The surface covered by this binder was a largely hydrophobic stretch of beta strands, bordered by a few charged residues, short loops and a helix near the target's N-terminus. The target was a cupin type-2 domain-containing protein, and the binder a minibinder of 70 residues in three helices. All the structures and effects on binding that follow were inferred by computation, and none was observed in an experiment.

Target sequence: MKALKLMIAGLTLAGLAGTAIAAGEHRVSVPDSATLQWQEVSGTQGAVRYANVEGDLFGKGPYSAYVLFRKGTDNGLHTHSQTLPTVVLSGTFYAVIDGKRIEYPAGAYYKLPANLVHESGCTAAADCLLFQYQADAFDLNAVKG

Starting binder: QLPTPEEMEKLMEKMEKVAEKFPDPDAELFAYAFEYLQNRDPKAFVILYEIAKAVVEESEKKELEKILNQ

Computed backbone of the complex, before any changes:
């Protein structure tokens, strides 16, 4: 009876075919990113924005959210307190771990370990759209470089 | 190259089973991402499908190794 099991079954396997349940109910499996409420990530001067699908990326408890990076944006050296499962939906995102660069094109999935020091960002070719889910709030803990 | 609906359903069922045995919310992440890409970027969808298969296969190998070492 874990919420994750119910969410997976309800969203993908039941496949209510994305069909709206009969009149009076409006169920959307995955909202279009264009209709979401976008907010700026503080301190990025608009270079990084997010839109919650469930919960709140900076709140408490589980969240799922779109994250949008302006092309060429780099987060600098940092860690996250939790693992950060991520799918790249558009653009090419990268990470630098121990001086080695890894690029993630659209369709890529990756999961950065908790407390791993890394750099990450969006390549200069196009803006990056990510989708992220965590059991608790997102954080980004800067590391002196 | 696109997986059939039946192939997708079996993949998601396997991912759900993997999620039950490992405290990892990746299955929900994949579900949302597949839904987004399905009608937007077939190439990215196929890439994610192949990655999800590899994730499931690795998890199944780890489960088998655990059983064999009991």

Each variant was built on the best design so far, the baseline, and compared with it.

## Variant 1: E9L and E35F

The first variant traded two binder glutamates for hydrophobic residues. Glu9 had only grazed the target's Leu13, while Glu35 had rested against its Ser29 and Val30. The result was a large predicted loss. The binder could no longer be placed reliably on the target, and neither swap could be blamed individually.

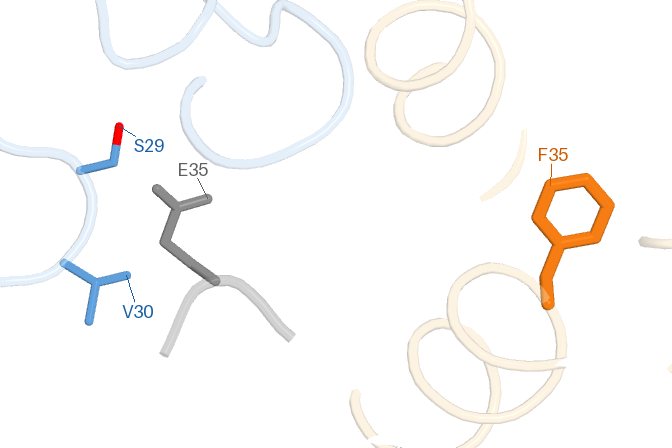
E35F laid onto the earlier pose, with the old side chain in gray, the new one in orange, and target Ser29 and Val30 in blue. These views use one predicted model apiece and draw its polar contacts as dashes; some don't hold up in repeat predictions, and the text doesn't count them.

## Variant 2: A31E

Next, Ala31 in the binder's second helix, which had no consistent target contact, became glutamate. Predicted affinity fell steeply. No dependable complex emerged, but a charge may have been unwelcome so near the hydrophobic side of the target's N-terminal helix.

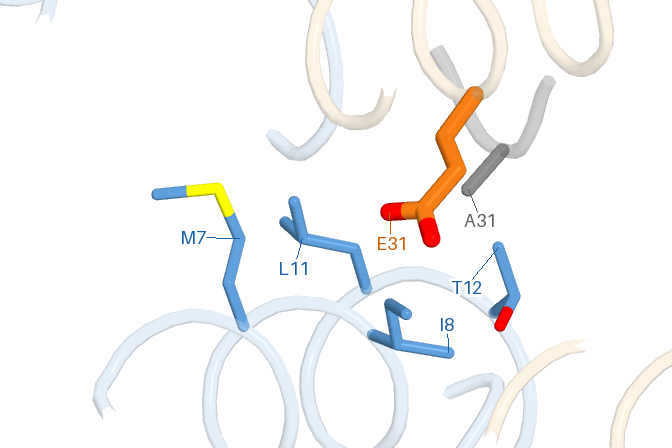
A31E laid onto the earlier pose, near target Met7, Ile8, Leu11 and Thr12.

## Variant 3: L29K and R40V

Here the swaps replaced binder Leu29, which had nestled among the target's Pro85, Thr86, Val87, Tyr109 and Phe131 to Tyr133, and Arg40, which had formed a salt bridge with target Asp32. This variant was predicted to bind far worse, and its position on the target became uncertain. Burying a lysine in a hydrophobic hollow was a plausible cause, though the lost arginine could also have mattered.

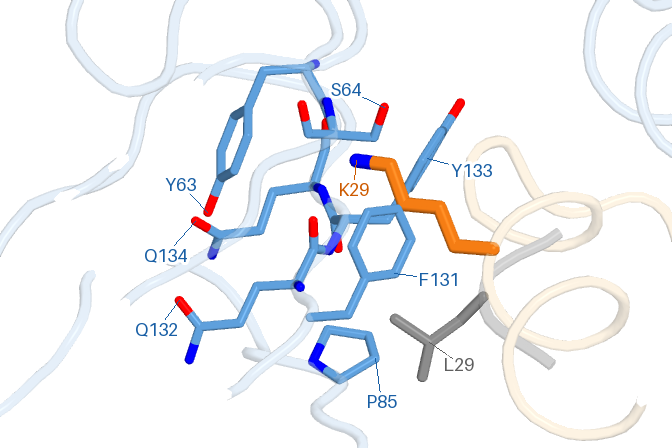
L29K laid onto the earlier pose, among target Pro85, Phe131, Gln132 and Tyr133.

## Variant 4: D24E and E35I

One swap lengthened binder Asp24, the salt bridge partner of target Lys111. The other put isoleucine where Glu35 had met target Ser29 and Val30. The predicted effect was strongly negative, with no trustworthy binding arrangement. As in the first variant, a hydrophobic residue at position 35 accompanied a loss, but again it had not been tested alone.

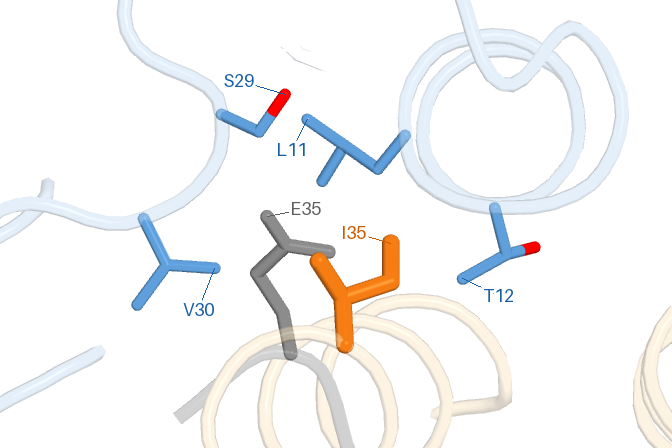
E35I laid onto the earlier pose, near target Leu11, Thr12, Ser29 and Val30.

## Variant 5: D26V and I47F

Valine replaced binder Asp26, which had hydrogen-bonded to target Tyr109 and paired with the charge of Lys111. Phenylalanine replaced binder Ile47, which had lain against target Gly107. Predicted binding was greatly reduced, and the modelled complex was unreliable. Valine could make neither of the aspartate's polar bonds, a likely cost, although the added bulk at position 47 may have contributed.

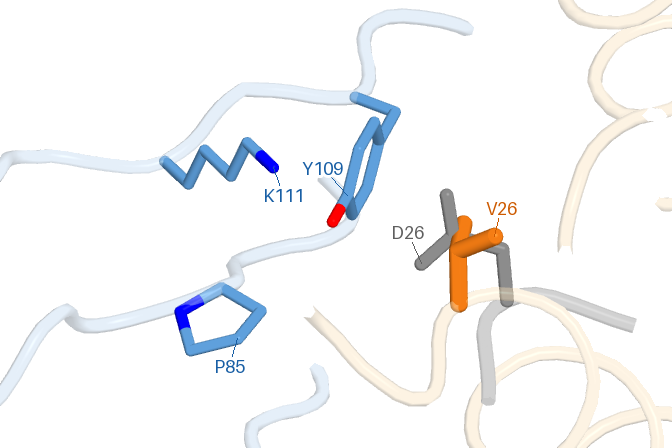
D26V beside target Pro85, Tyr109 and Lys111.

## Variant 6: A27S

This swap added a hydroxyl to binder Ala27, which had just brushed the target's Ile8. Predicted affinity dropped sharply, and no convincing placement remained. Serine is more polar than alanine and less favorable in a helix, but so faint a contact did not explain the size of the effect.

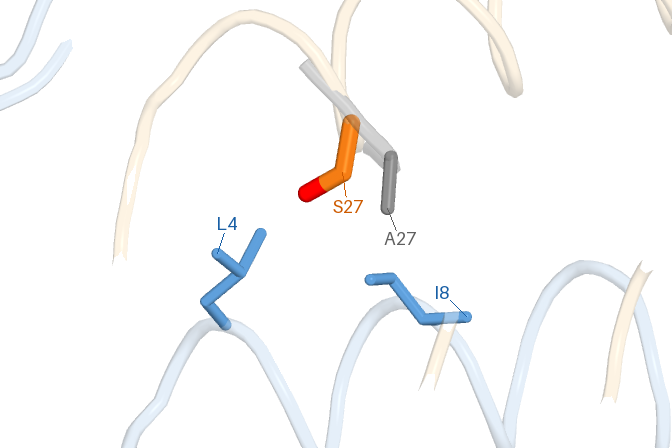
A27S laid onto the earlier pose, near target Leu4 and Ile8.

## Variant 7: D24Y

Binder Asp24, with its salt bridge to target Lys111, now became tyrosine. Predicted binding was essentially unchanged, so the starting design remained the baseline. The tyrosine found no lasting partner, the binder shifted, and its Glu28 lost a hydrogen bond to target Tyr133. The salt bridge at position 24 therefore seemed dispensable.

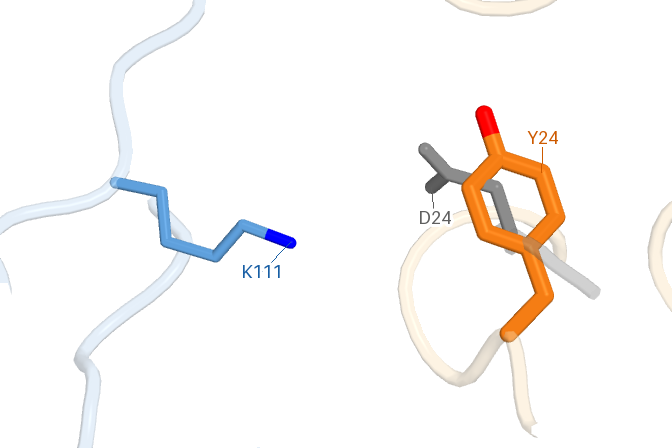
D24Y beside target Lys111.

## Variant 8: P25M

One step along the binder's loop, methionine replaced Pro25, which had leaned on the target's Tyr133. A large predicted loss followed, leaving no reliable structure to inspect. Proline restricts the backbone, so the swap may have disturbed the loop in this design, though that did not establish a general need for proline there.

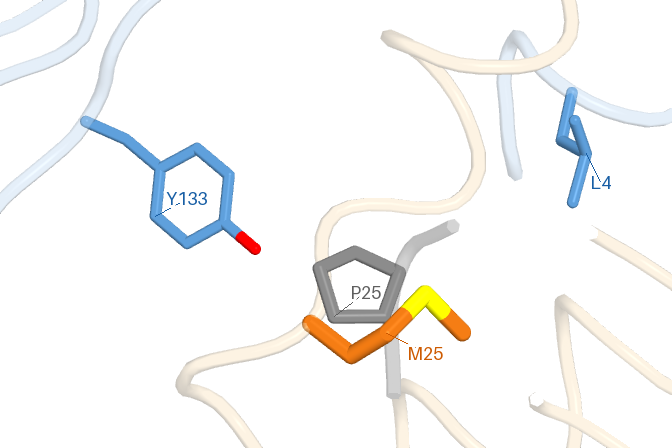
P25M with target Leu4 and Tyr133.

## Variant 9: D24K and L48K

Lysines went in at binder Asp24, opposite target Lys111, and at Leu48, which had covered target Val87 and Gly107. The variant was predicted to bind much worse and had no well-defined place on the target. Since Asp24 had proved replaceable, suspicion fell on the charge at hydrophobic position 48, but repulsion between Lys24 and target Lys111 was also possible.

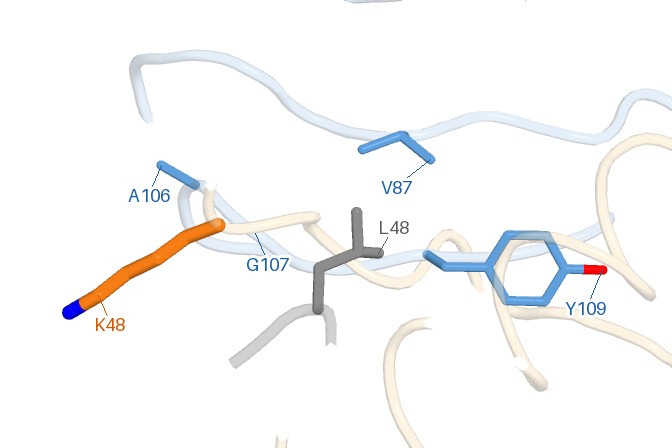
L48K laid onto the earlier pose, near target Val87, Ala106, Gly107 and Tyr109.

## Variant 10: I47R

In the binder's third helix, arginine replaced Ile47, whose contact had been target Gly107. Predicted affinity rose, and this variant became the baseline. Arg47 kept that contact, reached the target's Pro105 and hydrogen-bonded to the backbone of Ala106, while binder Tyr32 lost touch with target Val30. Arginine probably suited this edge of the site because its long stem could lie along the surface while its tip bonded to an exposed backbone carbonyl.

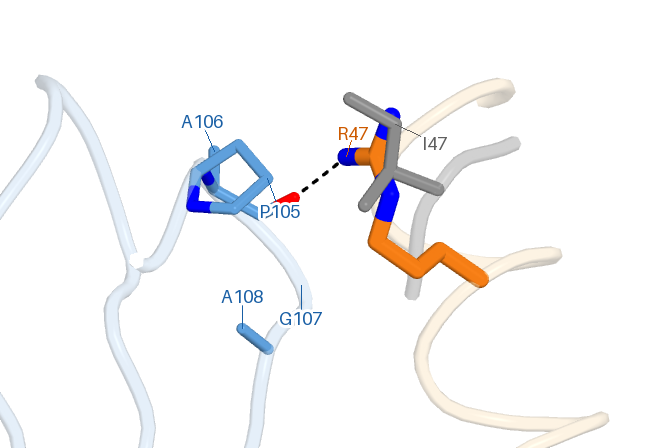
I47R beside target Pro105, Ala106, Gly107 and Ala108.

## Variant 11: P25F and I51N

With Arg47 in place, phenylalanine replaced binder Pro25, the neighbor of target Tyr133, and asparagine replaced Ile51, which had sat against target Ala108 and Tyr109. The predicted effect was positive, and both swaps joined the baseline.

Asn51 hydrogen-bonded to the backbone of target Gly107. Phe25 made no persistent contact, but binder Asp24 gained a backbone hydrogen bond with target Lys111. The gain could have come from the asparagine's bond, a rearranged loop or both. The contacts did not reveal why phenylalanine was accepted where methionine had fared so poorly.

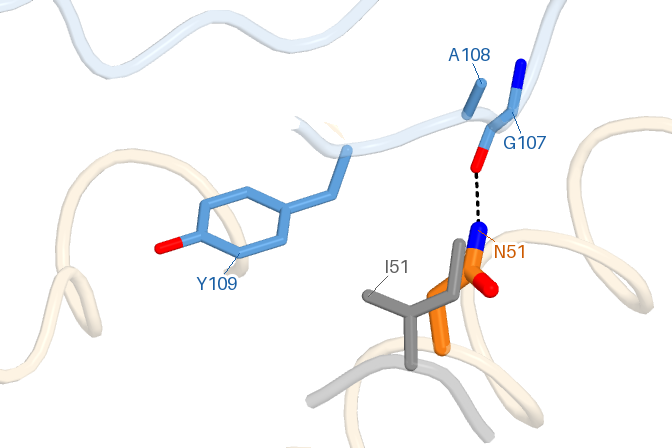
I51N beside target Gly107, Ala108 and Tyr109.

## Variant 12: R40P

Proline next replaced Arg40, in the loop between the binder's second and third helices. In this baseline, the arginine had no regular partner on the target. Predicted binding was severely reduced, and the complex became uncertain. No lost contact accounted for this, so perhaps proline distorted the turn that positioned the two helices.

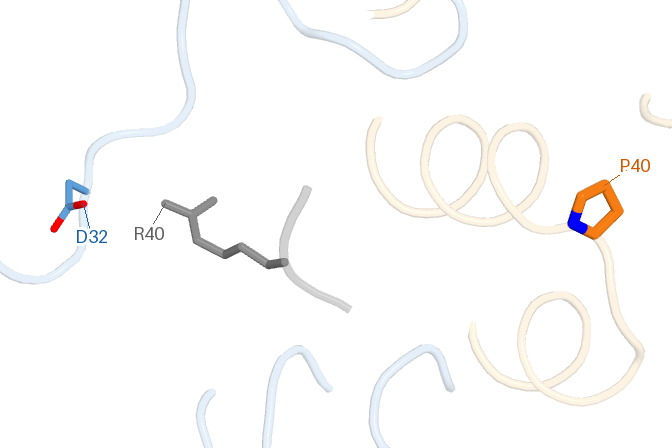
R40P laid onto the earlier pose, near target Asp32.

## Variant 13: E13K and A31M

This variant reversed the charge of binder Glu13, which had no sustained target contact, and enlarged Ala31, which by now touched target Met7. The predicted effect was neutral, and neither swap was kept. Neither new side chain engaged the target consistently, and binder Met12 lost its contact with target Ile8. Position 31 apparently had room for a longer residue, suggesting that glutamate's earlier difficulty lay in its charge, although the baseline had since changed.

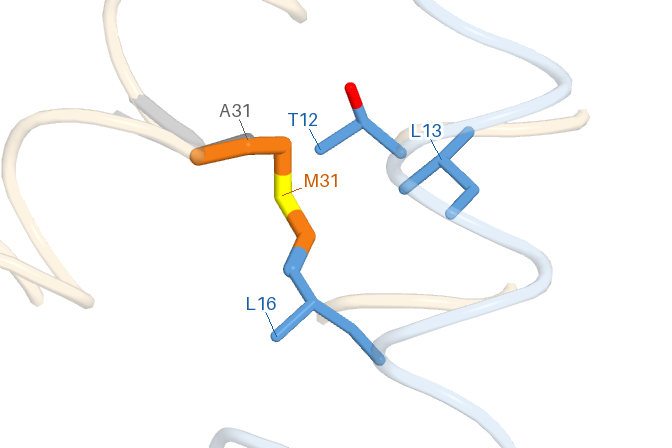
A31M, with the old binder laid onto the new pose, near target Thr12, Leu13 and Leu16.

## Variant 14: D26F and R47I

Phenylalanine replaced binder Asp26, which had touched target Pro85 and bonded to Tyr109 and Lys111. Binder Arg47, with its hydrogen bond to the backbone of target Ala106, returned to isoleucine. The predicted loss was large, and no credible bound arrangement was found. Both swaps removed polar anchors, so their shares of the cost could not be separated.

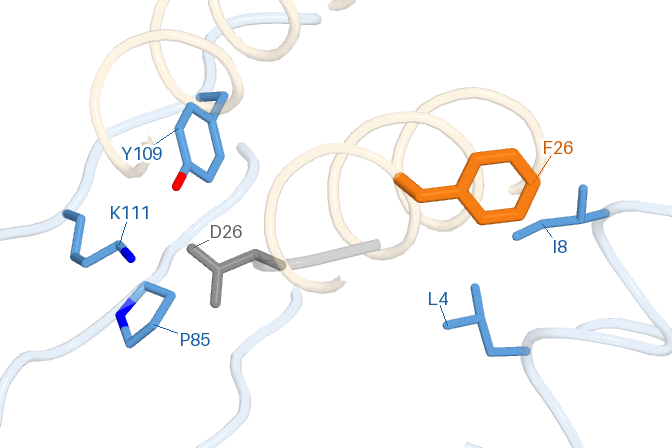
D26F laid onto the earlier pose, near target Pro85, Tyr109 and Lys111.

## Variant 15: Y32I

Isoleucine took the place of binder Tyr32, which had lain against the target's Met7, Val53 and Phe131. Predicted affinity held about level, and the baseline kept its tyrosine. Ile32 still reached Met7 and Phe131, though not Val53. A smaller hydrophobic side chain seemed sufficient here, without the ring or its hydroxyl.

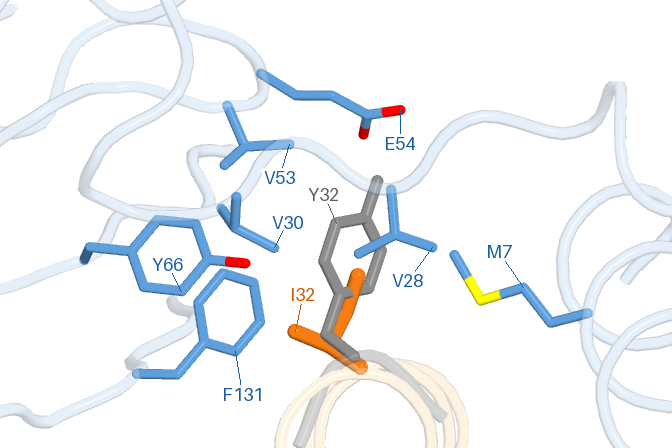
Y32I among target residues including Met7, Val53 and Phe131.

## Variant 16: Y36M

One helical turn along, methionine replaced binder Tyr36, which had spanned target Val30, Leu89 and Leu129. This variant was predicted to bind far worse. Met36 retained Val30 and Leu89 but exchanged Leu129 for target Tyr66, while the binder moved and its Ala27 parted from target Leu4. The broad, rigid ring may have seated the helix in a way that flexible methionine could not.

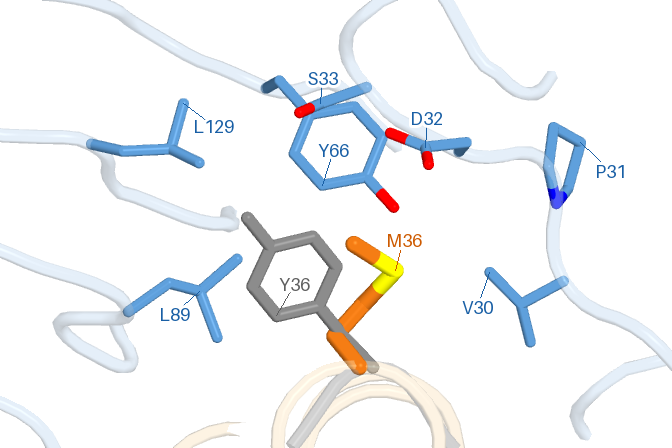
Y36M among target Val30, Tyr66, Leu89 and Leu129.

## Variant 17: D26L and A27L

Two adjacent binder residues became leucine: Asp26, the polar partner of target Tyr109 and Lys111, and Ala27, which had touched target Leu4. Predicted affinity fell. Leu27 still met Leu4, but Leu26 made no stable contact, and the backbone hydrogen bond between binder Asp24 and Lys111 disappeared. That pattern pointed toward the missing aspartate without isolating it.

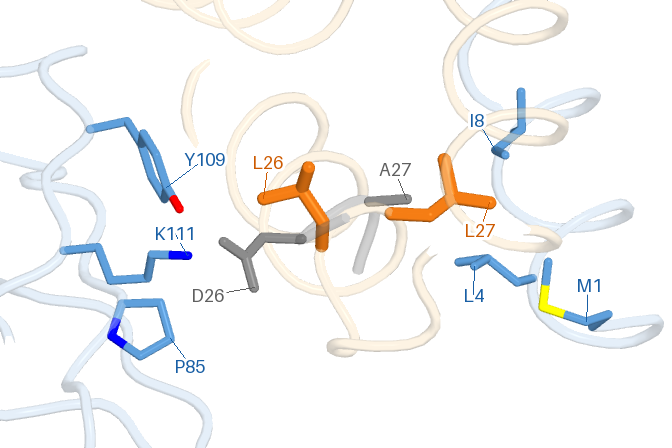
D26L and A27L with target Leu4, Pro85, Tyr109 and Lys111.

## Variant 18: A33I and Y36M

Isoleucine replaced binder Ala33, which had fitted against target Val87, and methionine again replaced Tyr36 over target Val30, Leu89 and Leu129. The predicted effect was heavily negative, with the binder's placement unresolved. Isoleucine might have crowded Val87, but Y36M had produced a large loss alone, so little could be concluded about position 33.

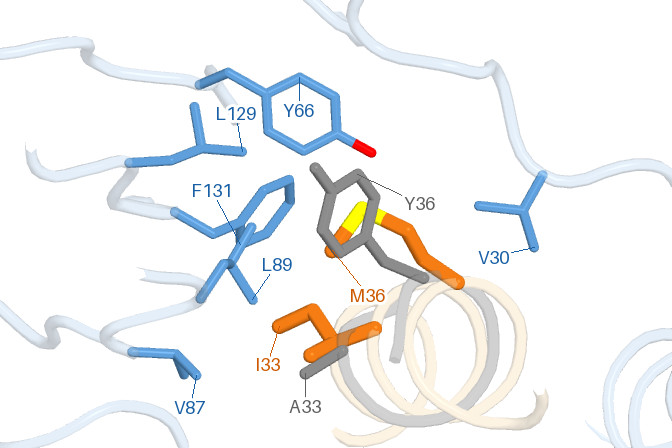
Y36M and A33I with target Val30, Val87, Leu89 and Leu129.

## Variant 19: E35R

Arginine reversed the charge of binder Glu35, which had rested on target Val30. Predicted binding stayed about the same, and the swap was not carried forward. Arg35 touched the target's Leu11 and Val30 and hydrogen-bonded to the backbones of Gly10 and Val28. These additions brought no clear gain, perhaps because ordering a long side chain and stripping away its water offset them.

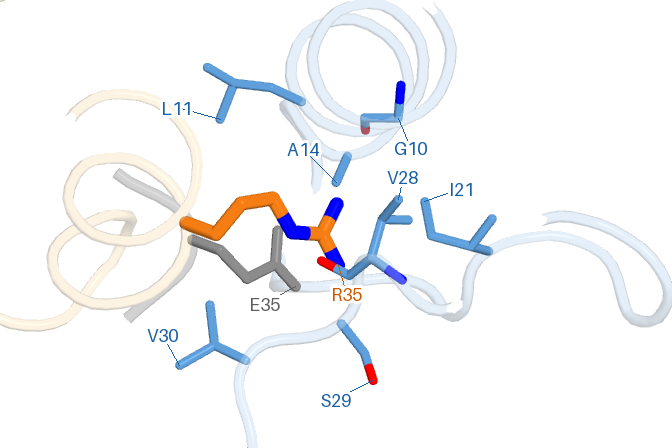
E35R with target Gly10, Leu11, Val28 and Val30.

## The design and the target's preferences

The best design overall was variant 11, which carried P25F, I47R and I51N and was predicted to bind far better than the starting binder.

Final binder: QLPTPEEMEKLMEKMEKVAEKFPDFDAELFAYAFEYLQNRDPKAFVRLYENAKAVVEESEKKELEKILNQ

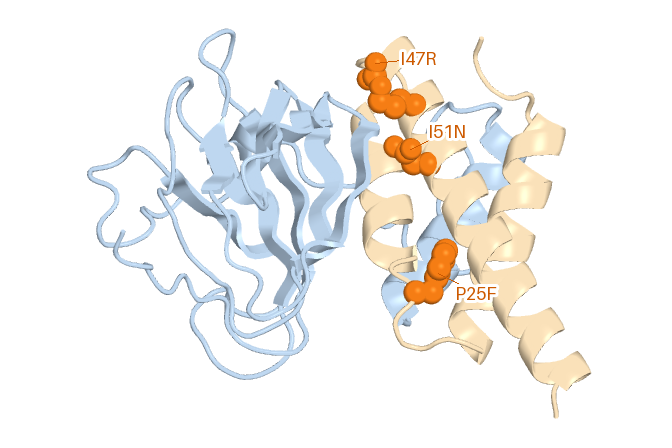
The whole final complex, with the target in pale blue, the binder in pale orange, and the side chains changed by P25F, I47R and I51N as orange spheres.

The predictions favored a hydrophobic center on the target's strands. Binder Leu29 filled the hollow around target Val87, Tyr109 and Phe131, with binder Ala33 and Leu48 also meeting Val87, although those positions were only tested in paired swaps. The more direct evidence concerned binder Tyr36, whose ring was strongly preferred to methionine over target Val30, Leu89 and Leu129. Position 32 accepted either tyrosine or isoleucine.

Around that center, the predictions favored well-placed polar side chains: binder Arg47 bonding to the backbone of target Ala106, Asn51 to that of Gly107, and Asp26 to Tyr109 and Lys111. Of these, only the arginine's benefit was isolated. Position 24 could do without its salt bridge, and position 35 tolerated either charge.

The predictions argued against glutamate at binder position 31, serine at 27, methionine at 25 and proline at 40. Less directly, they discouraged lysine at 29 or 48 and hydrophobic replacements at 26 or 35. As modelled, this target wanted its hydrophobic strands covered by closely fitting nonpolar and aromatic side chains, and the exposed backbone at their edge met with hydrogen bonds.